Reading a ferredoxin surface, one side chain at a time

The surface in question spans a cysteine-bearing loop, stretches of helix, and neighbouring strands and loops of a ferredoxin from the FCB group. A nanobody covers it with its three binding loops, CDR1 to CDR3, and some framework.

Target: MPIKVTHLREKCIGCGSCAETDPNHWTMSSKDGKAILKKSQKKGKYFIRKIDEIFLEDTKQAAELCPVNIIEVHDHSVKKKALCEQLPE

Starting nanobody: QVQLQESGGGLVQAGGSLKLSCTASGLTSYTRVMGWFRQIARKKREFVASINIYTGITNYLDSVKGRFIISRDDAKNTLYLQMNSLKPEDTAVYYCAALALVREGGRVQLPKYWGQGTQVTVSS

The two are predicted to dock like this:
């Protein structure tokens, strides 16, 4: 089951940590210096992509390092705990 | 070790201008981004402006874009924030920041260094 990653790109400051940590899914734009979530779709202000769950650790690390906390990782896979788990936050 | 010292804050009337300075010492080759954040009392610090140390590419909070200009003097290790067309909503403590990108134990880390802050007050 895929994980969902969201990026509020307008608030990105271009530190590069996501692209260094998780280069399979992130690159840095030469035009505005902000991170690009590769193959993402824009929905409102957010860029959204479903990523294979095997990349969960890399994706979580990129989100944790973001200095403006604009990357969210939502693990909604059926392989996560049966129920009684933490909310997606 | 990285040390940052802000100056240039003060009281200014709406529509006025102010230039903040941040002198830096101990910056390493791992420093990637320098920038300004601001904090209104009891609220979270918010990003204002940044500059990439190597590429010079800048980023701005949307509400300050076109009014604020970040710049850097490499020879003096000094970061500036020119603030024009100031509004009462810009009243805050402004912090200089340096963000480094390093590997430690094979993991990527992003240490953040902060100055002590300088107060900017914009009267209506």
């Amino acid at each position: 089951m895929p994980i969902k990653v969201t990026h509020l790109r307008e608030k990105c400051i271009g530190c590069g940590s996501c692209a260094e940590t998780d280069p399979n899914h992130w690159t840095m734009s030469s035009k505005d210096g902000k991170a690009i979530l590769k193959k993402s779709q824009k929905k409102g202000k957010y860029f959204i992509r479903k990523i294979d769950e095997i990349f969960l650790e890399d994706t979580k690390q990129a989100a944790e390092l973001c200095p403006v906390n604009i990357i969210e990782v939502h693990d909604h896979s059926v392989k996560k705990k049966a129920l009684c788990e933490q909310l997606p936050e | 070790q990285v040390q940052l010292q802000e100056s240039g804050g003060g009281l200014v009337q709406a529509g006025g201008s102010l230039k903040l300075s941040c002198t830096a010492s101990g910056l390493t080759s791992y420093t990637r981004v320098m920038g300004w954040f601001r904090q209104i009392a009891r609220k979270k610090r918010e990003f204002v402006a940044s500059i990439n140390i190597y590429t010079g590419i800048t980023n701005y909070l949307d509400s300050v874009k076109g009014r604020f200009i970040i710049s850097r003097d490499d020879a003096k290790n000094t970061l500036y924030l020119q603030m024009n067309s100031l509004k009462p909503e810009d009243t805050a403590v402004y912090y200089c920041a340096a963000l480094a990108l390093v590997r430690e134990g094979g993991r990527v880390q992003l240490p953040k260094y902060w100055g002590q802050g300088t107060q900017v007050t914009v009267s209506s």

Every structure and binding effect here is computed, not measured. Numbering is sequential along each chain, without an antibody scheme. Each candidate changes one nanobody residue in the reference, the best design so far.

Problem: Asn52 in CDR2 just grazes the target's Gly14. Is changing Asn52 to Arg neutral for predicted binding?

Solution: No, it is detrimental. The complex cannot be modelled with confidence. Perhaps this interface, as it stands, has trouble accommodating the long, charged side chain.

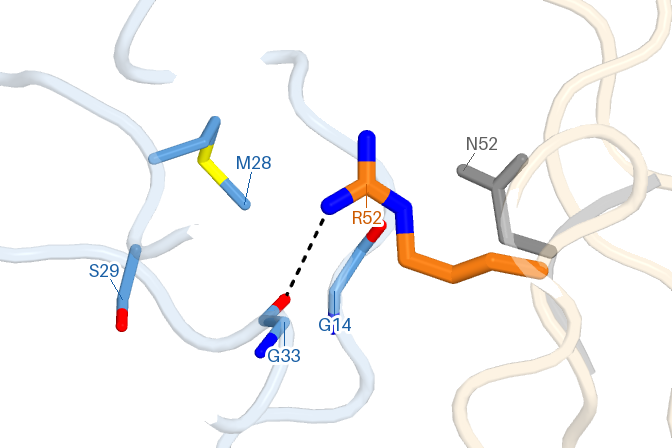
Asn52 to Arg near the target's Gly14 and Met28, with the old side chain gray, the new one orange and target residues blue. Dashes in these pictures mark polar contacts in a single prediction; the text counts only contacts that most of the models share.

Problem: Leu110 in CDR3 rests against the target's Cys15, Ser17 and Pro67. Would Leu110 to Ile make a stronger or weaker predicted binder?

Solution: Much weaker, with no dependable binding position. Isoleucine is equally large but branches nearer the backbone, so shape probably matters here.

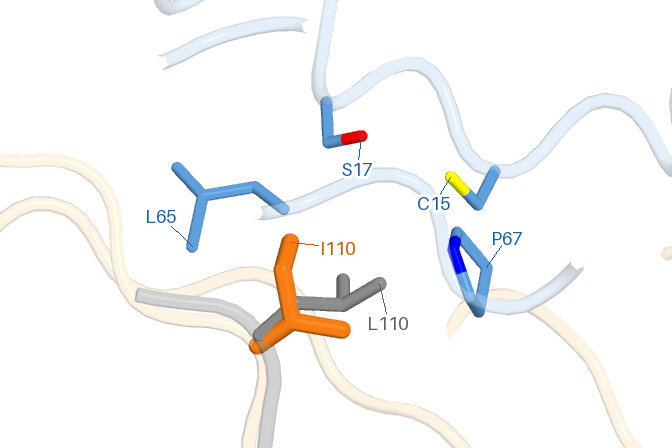
Leu110 to Ile near the target's Cys15, Ser17 and Pro67.

Problem: Arg32 in CDR1 only brushes the target's Cys15. True or false: Arg32 to Asn is predicted to favor binding.

Solution: False; binding is about the same. Asparagine hydrogen-bonds to the Cys15 backbone, which may merely repay the cost of giving up water.

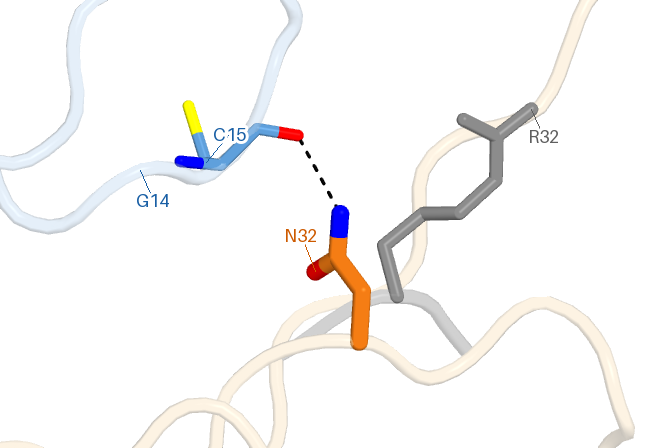
Arg32 to Asn beside the target's Gly14 and Cys15.

Problem: Ile57 in CDR2 lies against the target's Asp32 and Gly33. What's the verdict on Ile57 to Pro?

Solution: Neutral, with predicted binding essentially unchanged. Proline hardly reaches the target's Asp32, while the nanobody's Asn52 gains a hydrogen bond to the target's Gly14 backbone. Loss and gain may cancel.

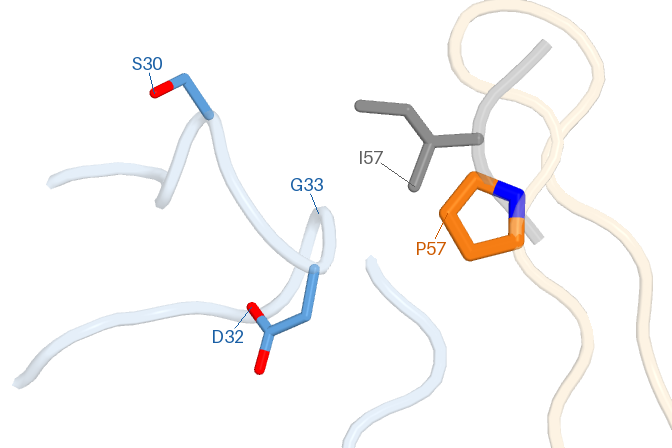
Ile57 to Pro near the target's Ser30, Asp32 and Gly33.

Problem: Leu101 in CDR3 touches the target's Ser17 and Glu20. Does Leu101 to Asp leave predicted binding unchanged?

Solution: No, it is strongly detrimental, and the docking becomes uncertain. The likely trouble is trading a hydrophobic contact for a negative charge beside the acidic Glu20.

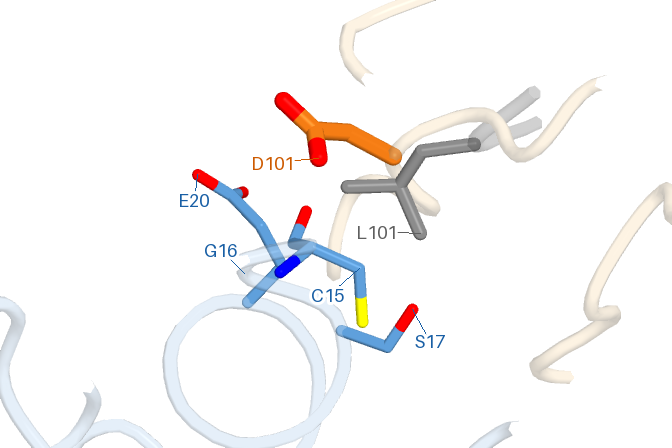
Leu101 to Asp beside the target's Ser17 and Glu20.

Problem: Asn59 in CDR2 contacts the target's Ile13. With Asn59 to Glu, is binding expected to be stronger or weaker?

Solution: Weaker. Yet glutamate keeps that contact, reaches the target's Lys11 and forms a salt bridge with its Lys34. The nanobody's Asn52 also bonds to the target's Gly14 backbone. These gains leave the decline unexplained.

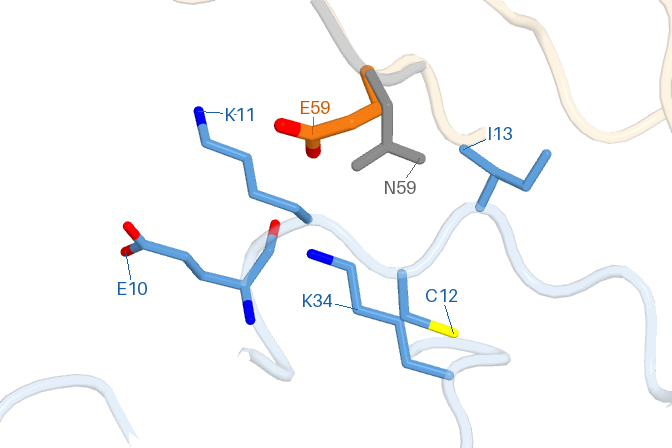
Asn59 to Glu near the target's Lys11, Ile13 and Lys34, with the old binder laid onto the new pose.

Problem: Leu110 still meets the target's Cys15, Ser17 and Pro67. True or false: Leu110 to Phe should favor binding.

Solution: False; predicted binding falls sharply, and no reliable arrangement emerges. The rigid ring may be too bulky for a space that leucine fits.

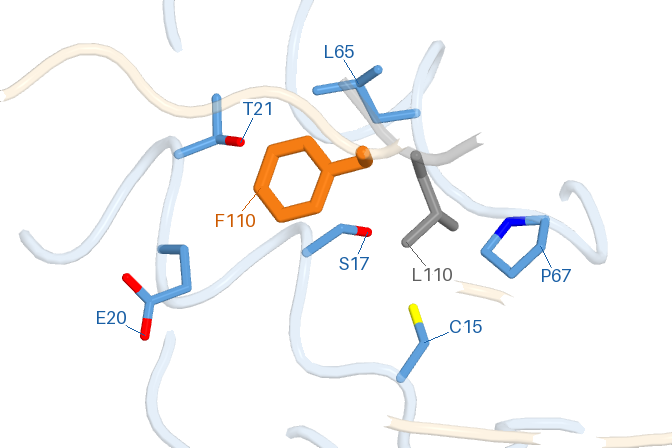
Leu110 to Phe among the target's Cys15, Ser17, Leu65 and Pro67.

Problem: Asn59 sits against the target's Ile13. How does Asn59 to Ser fare?

Solution: Predicted binding holds about level. Serine keeps the contact, and the nanobody's Asn52 bonds to the target's Gly14 backbone. Meanwhile Leu110 and Lys112 lose touch with the target's Ser17 and Pro67, respectively. A small, uncharged residue seems acceptable here.

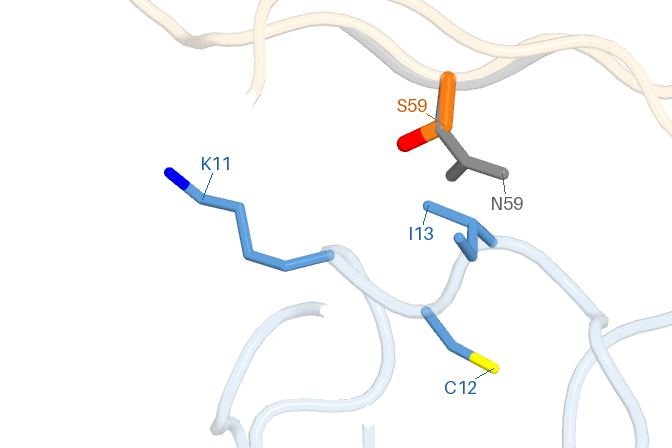
Asn59 to Ser near the target's Ile13, with the old binder laid onto the new pose.

Problem: Ser50 in CDR2 lightly touches the target's Ile13. Is Ser50 to Glu a neutral change in the prediction?

Solution: No, it is very damaging, and the nanobody's placement becomes doubtful. A larger, charged group probably sits poorly against that hydrophobic side chain.

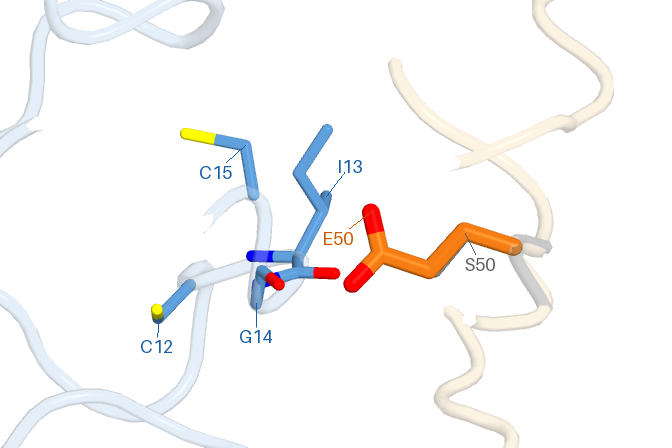
Ser50 to Glu near the target's Ile13, with the variant laid onto the earlier design's pose.

Problem: Lys112 in CDR3 leans on the target's Pro67. Would Lys112 to Arg strengthen or weaken modelled binding?

Solution: Neither; it is comparable. Arginine hydrogen-bonds to the target's Leu65 backbone, while the nanobody's Leu110 loses the target's Ser17. Either long, positive side chain appears to serve.

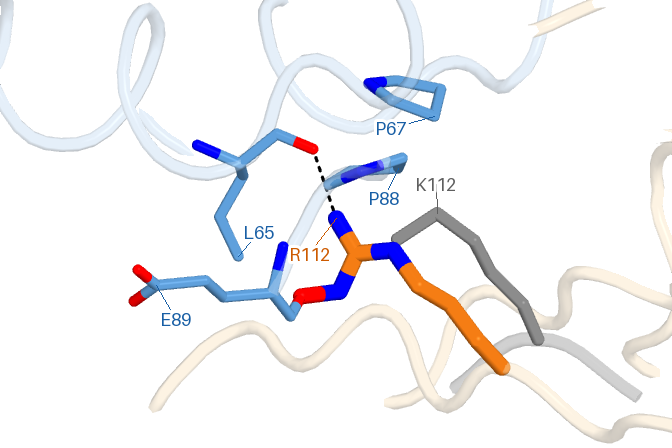
Lys112 to Arg near the target's Leu65 and Pro67.

Problem: Val108 in CDR3 contacts the target's Glu20, Thr21 and Leu65, and its backbone hydrogen-bonds to the target's Gln61. True or false: Val108 to Leu is expected to favor binding.

Solution: False; it is heavily disfavored, with no trustworthy model of the complex. Leucine's particular shape may fit these helical residues badly, though no contacts are available to confirm that.

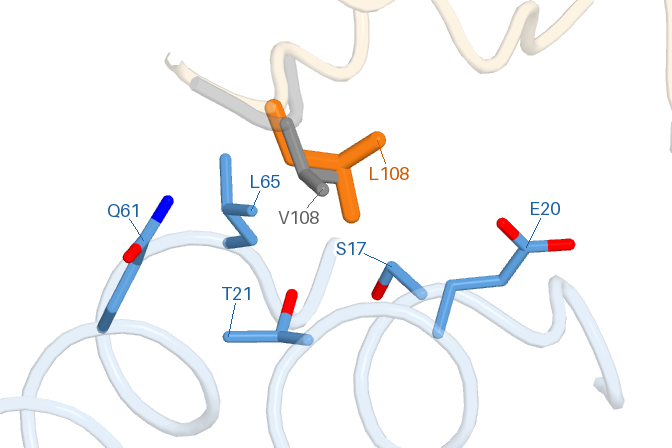
Val108 to Leu near the target's Glu20, Thr21, Gln61 and Leu65.

Problem: Val33 in CDR1 touches the target's Cys15. What's the verdict on Val33 to Leu?

Solution: Favorable: predicted binding improves, and this candidate becomes the reference. Leucine spans the target's Ile13, Gly14 and Cys15. Its extra reach probably buries more of this largely nonpolar loop.

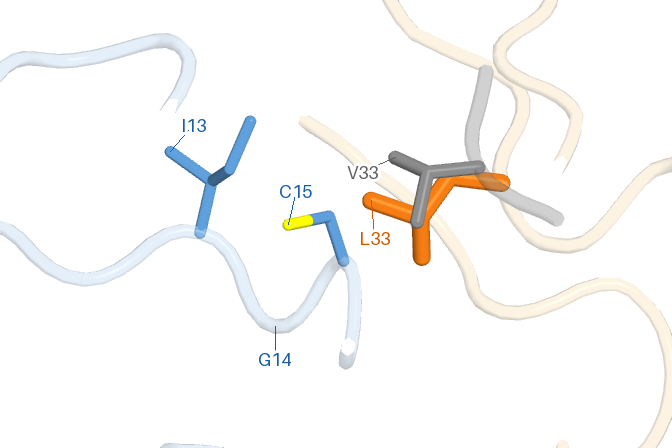
Val33 to Leu beside the target's Ile13, Gly14 and Cys15.

Problem: In the new reference, Val108 rests on the target's Glu20, Thr21 and Leu65. Is Val108 to Tyr neutral for predicted binding?

Solution: No, it is beneficial, and joins Leu33 in the reference. Tyrosine lies against the target's Thr21, Gln61 and Leu65. The nanobody's Arg32 takes over from Arg103 in a salt bridge with the target's Glu20. Asn52 bonds to the target's Gly14 backbone, and Leu110 leaves the target's Cys15. A flat ring may suit this surface better than leucine, although leucine was tried without Leu33.

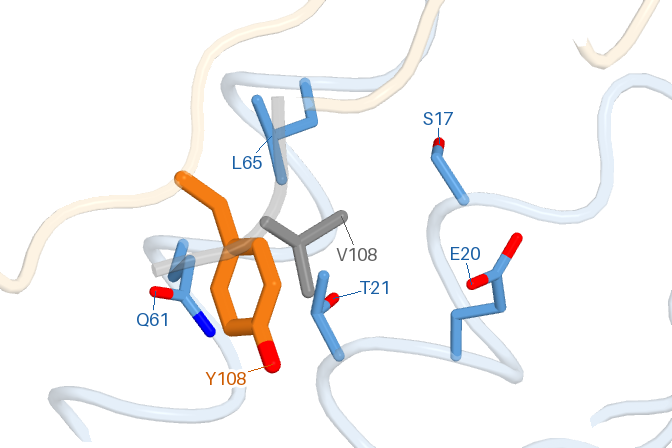
Val108 to Tyr near the target's Thr21, Gln61 and Leu65.

Problem: Arg32 now lies against the target's Glu20 and pairs with its charge. Does Arg32 to Asn give a stronger or weaker predicted binder?

Solution: Weaker. Asparagine again bonds to the target's Cys15 backbone, but this time a salt bridge is lost. That likely explains why a formerly harmless change now has a cost.

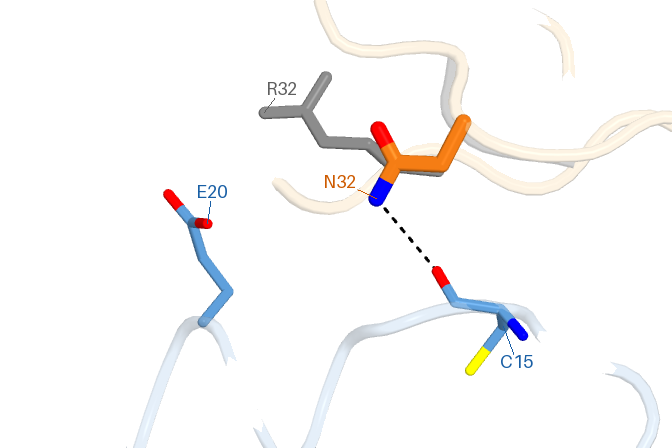
Arg32 to Asn near the target's Cys15 and Glu20.

Problem: Leu110 now contacts the target's Leu65 and Pro67. True or false: Leu110 to Pro should favor binding.

Solution: False; predicted binding drops steeply, and the binding position is unclear. Proline is shorter and constrains the backbone. Like isoleucine and phenylalanine, it apparently cannot reproduce leucine's fit.

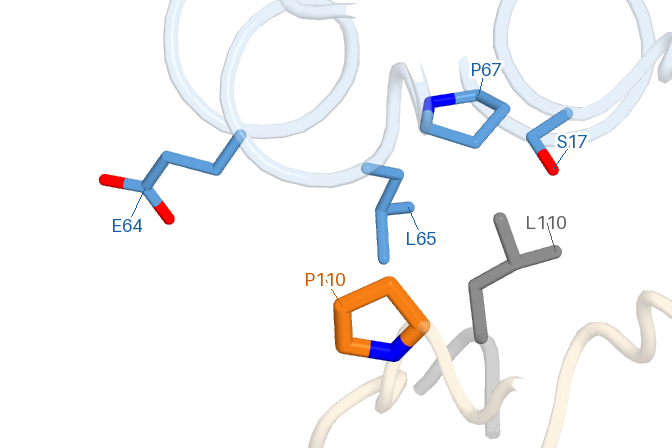
Leu110 to Pro near the target's Leu65 and Pro67.

Problem: Leu99 in CDR3 also meets the target's Pro67. What should we make of Leu99 to Tyr?

Solution: It is unfavorable, with far weaker predicted binding. Tyrosine still touches Pro67, but the nanobody's Arg32, Ile57 and Lys112 lose close contact with the target's Glu20, Ser30 and Pro67, respectively. The larger ring may nudge the partners apart.

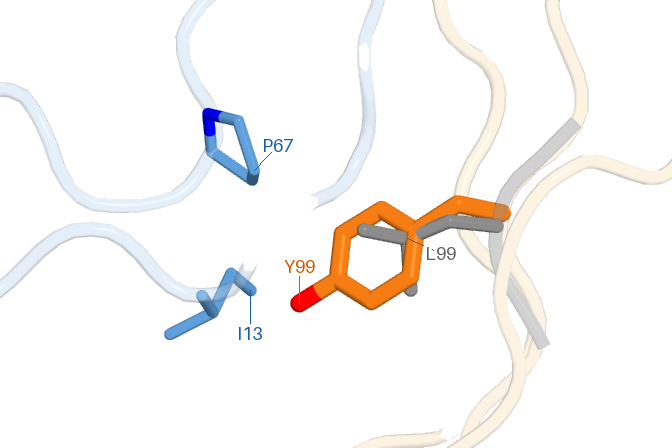
Leu99 to Tyr near the target's Ile13 and Pro67.

Problem: Asn52 now hydrogen-bonds to the target's Gly14 backbone. Is Asn52 to Arg neutral for predicted binding in this reference?

Solution: No, it is beneficial, and it is kept. Arginine reaches the target's Met28. The nanobody's Asn59 swaps a backbone hydrogen bond at the target's Asp32 for bonds at Cys12 and Ile13, while Arg32 and Ile57 shed some packing. This change hurt the starting design, so Leu33, Tyr108 or both probably seat the nanobody in a way that accommodates arginine.

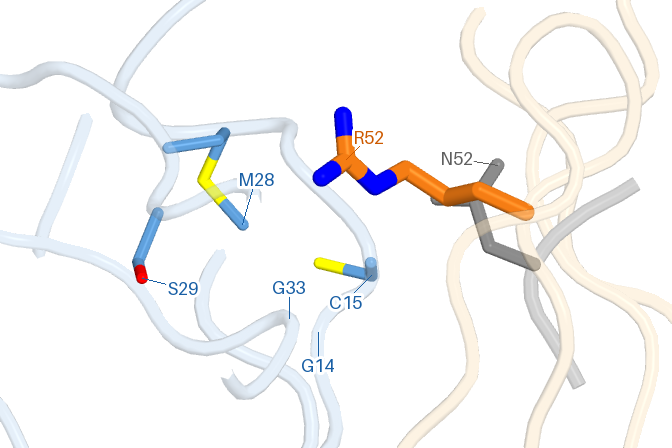
Asn52 to Arg near the target's Gly14 and Met28.

The best design overall carries Val33 to Leu, Val108 to Tyr and Asn52 to Arg. Its predicted binding is far better than at the start, and its interface is confidently modelled.

Final nanobody: QVQLQESGGGLVQAGGSLKLSCTASGLTSYTRLMGWFRQIARKKREFVASIRIYTGITNYLDSVKGRFIISRDDAKNTLYLQMNSLKPEDTAVYYCAALALVREGGRYQLPKYWGQGTQVTVSS

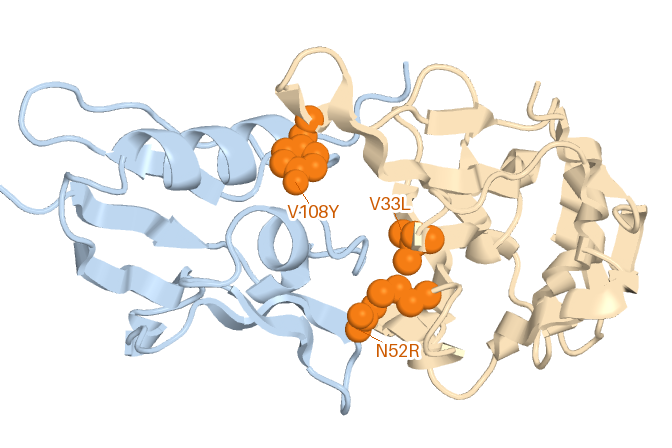
The final complex, with the target pale blue, the nanobody pale orange and side chains that differ from the start as orange spheres.

What does this target want? The predictions favor well-fitted hydrophobic cover. On the target's Ile13 to Cys15 loop, that means the nanobody's Leu33 alongside Phe47, with small, uncharged residues at 50 and 59 that can hydrogen-bond to the backbone. Over the target's helices and Pro67, they favor nanobody leucines at 99, 101 and 110, and tyrosine at 108.

With Leu33 and Tyr108 in place, they also favor the nanobody's Arg32 facing the target's Glu20, and its Arg52 reaching the target's Met28. Nanobody positions 57 and 112 look more forgiving. The predictions argue against acidic side chains at 50, 59 and 101, rings at 99 and 110, and even the modest swaps to Ile110 or Leu108.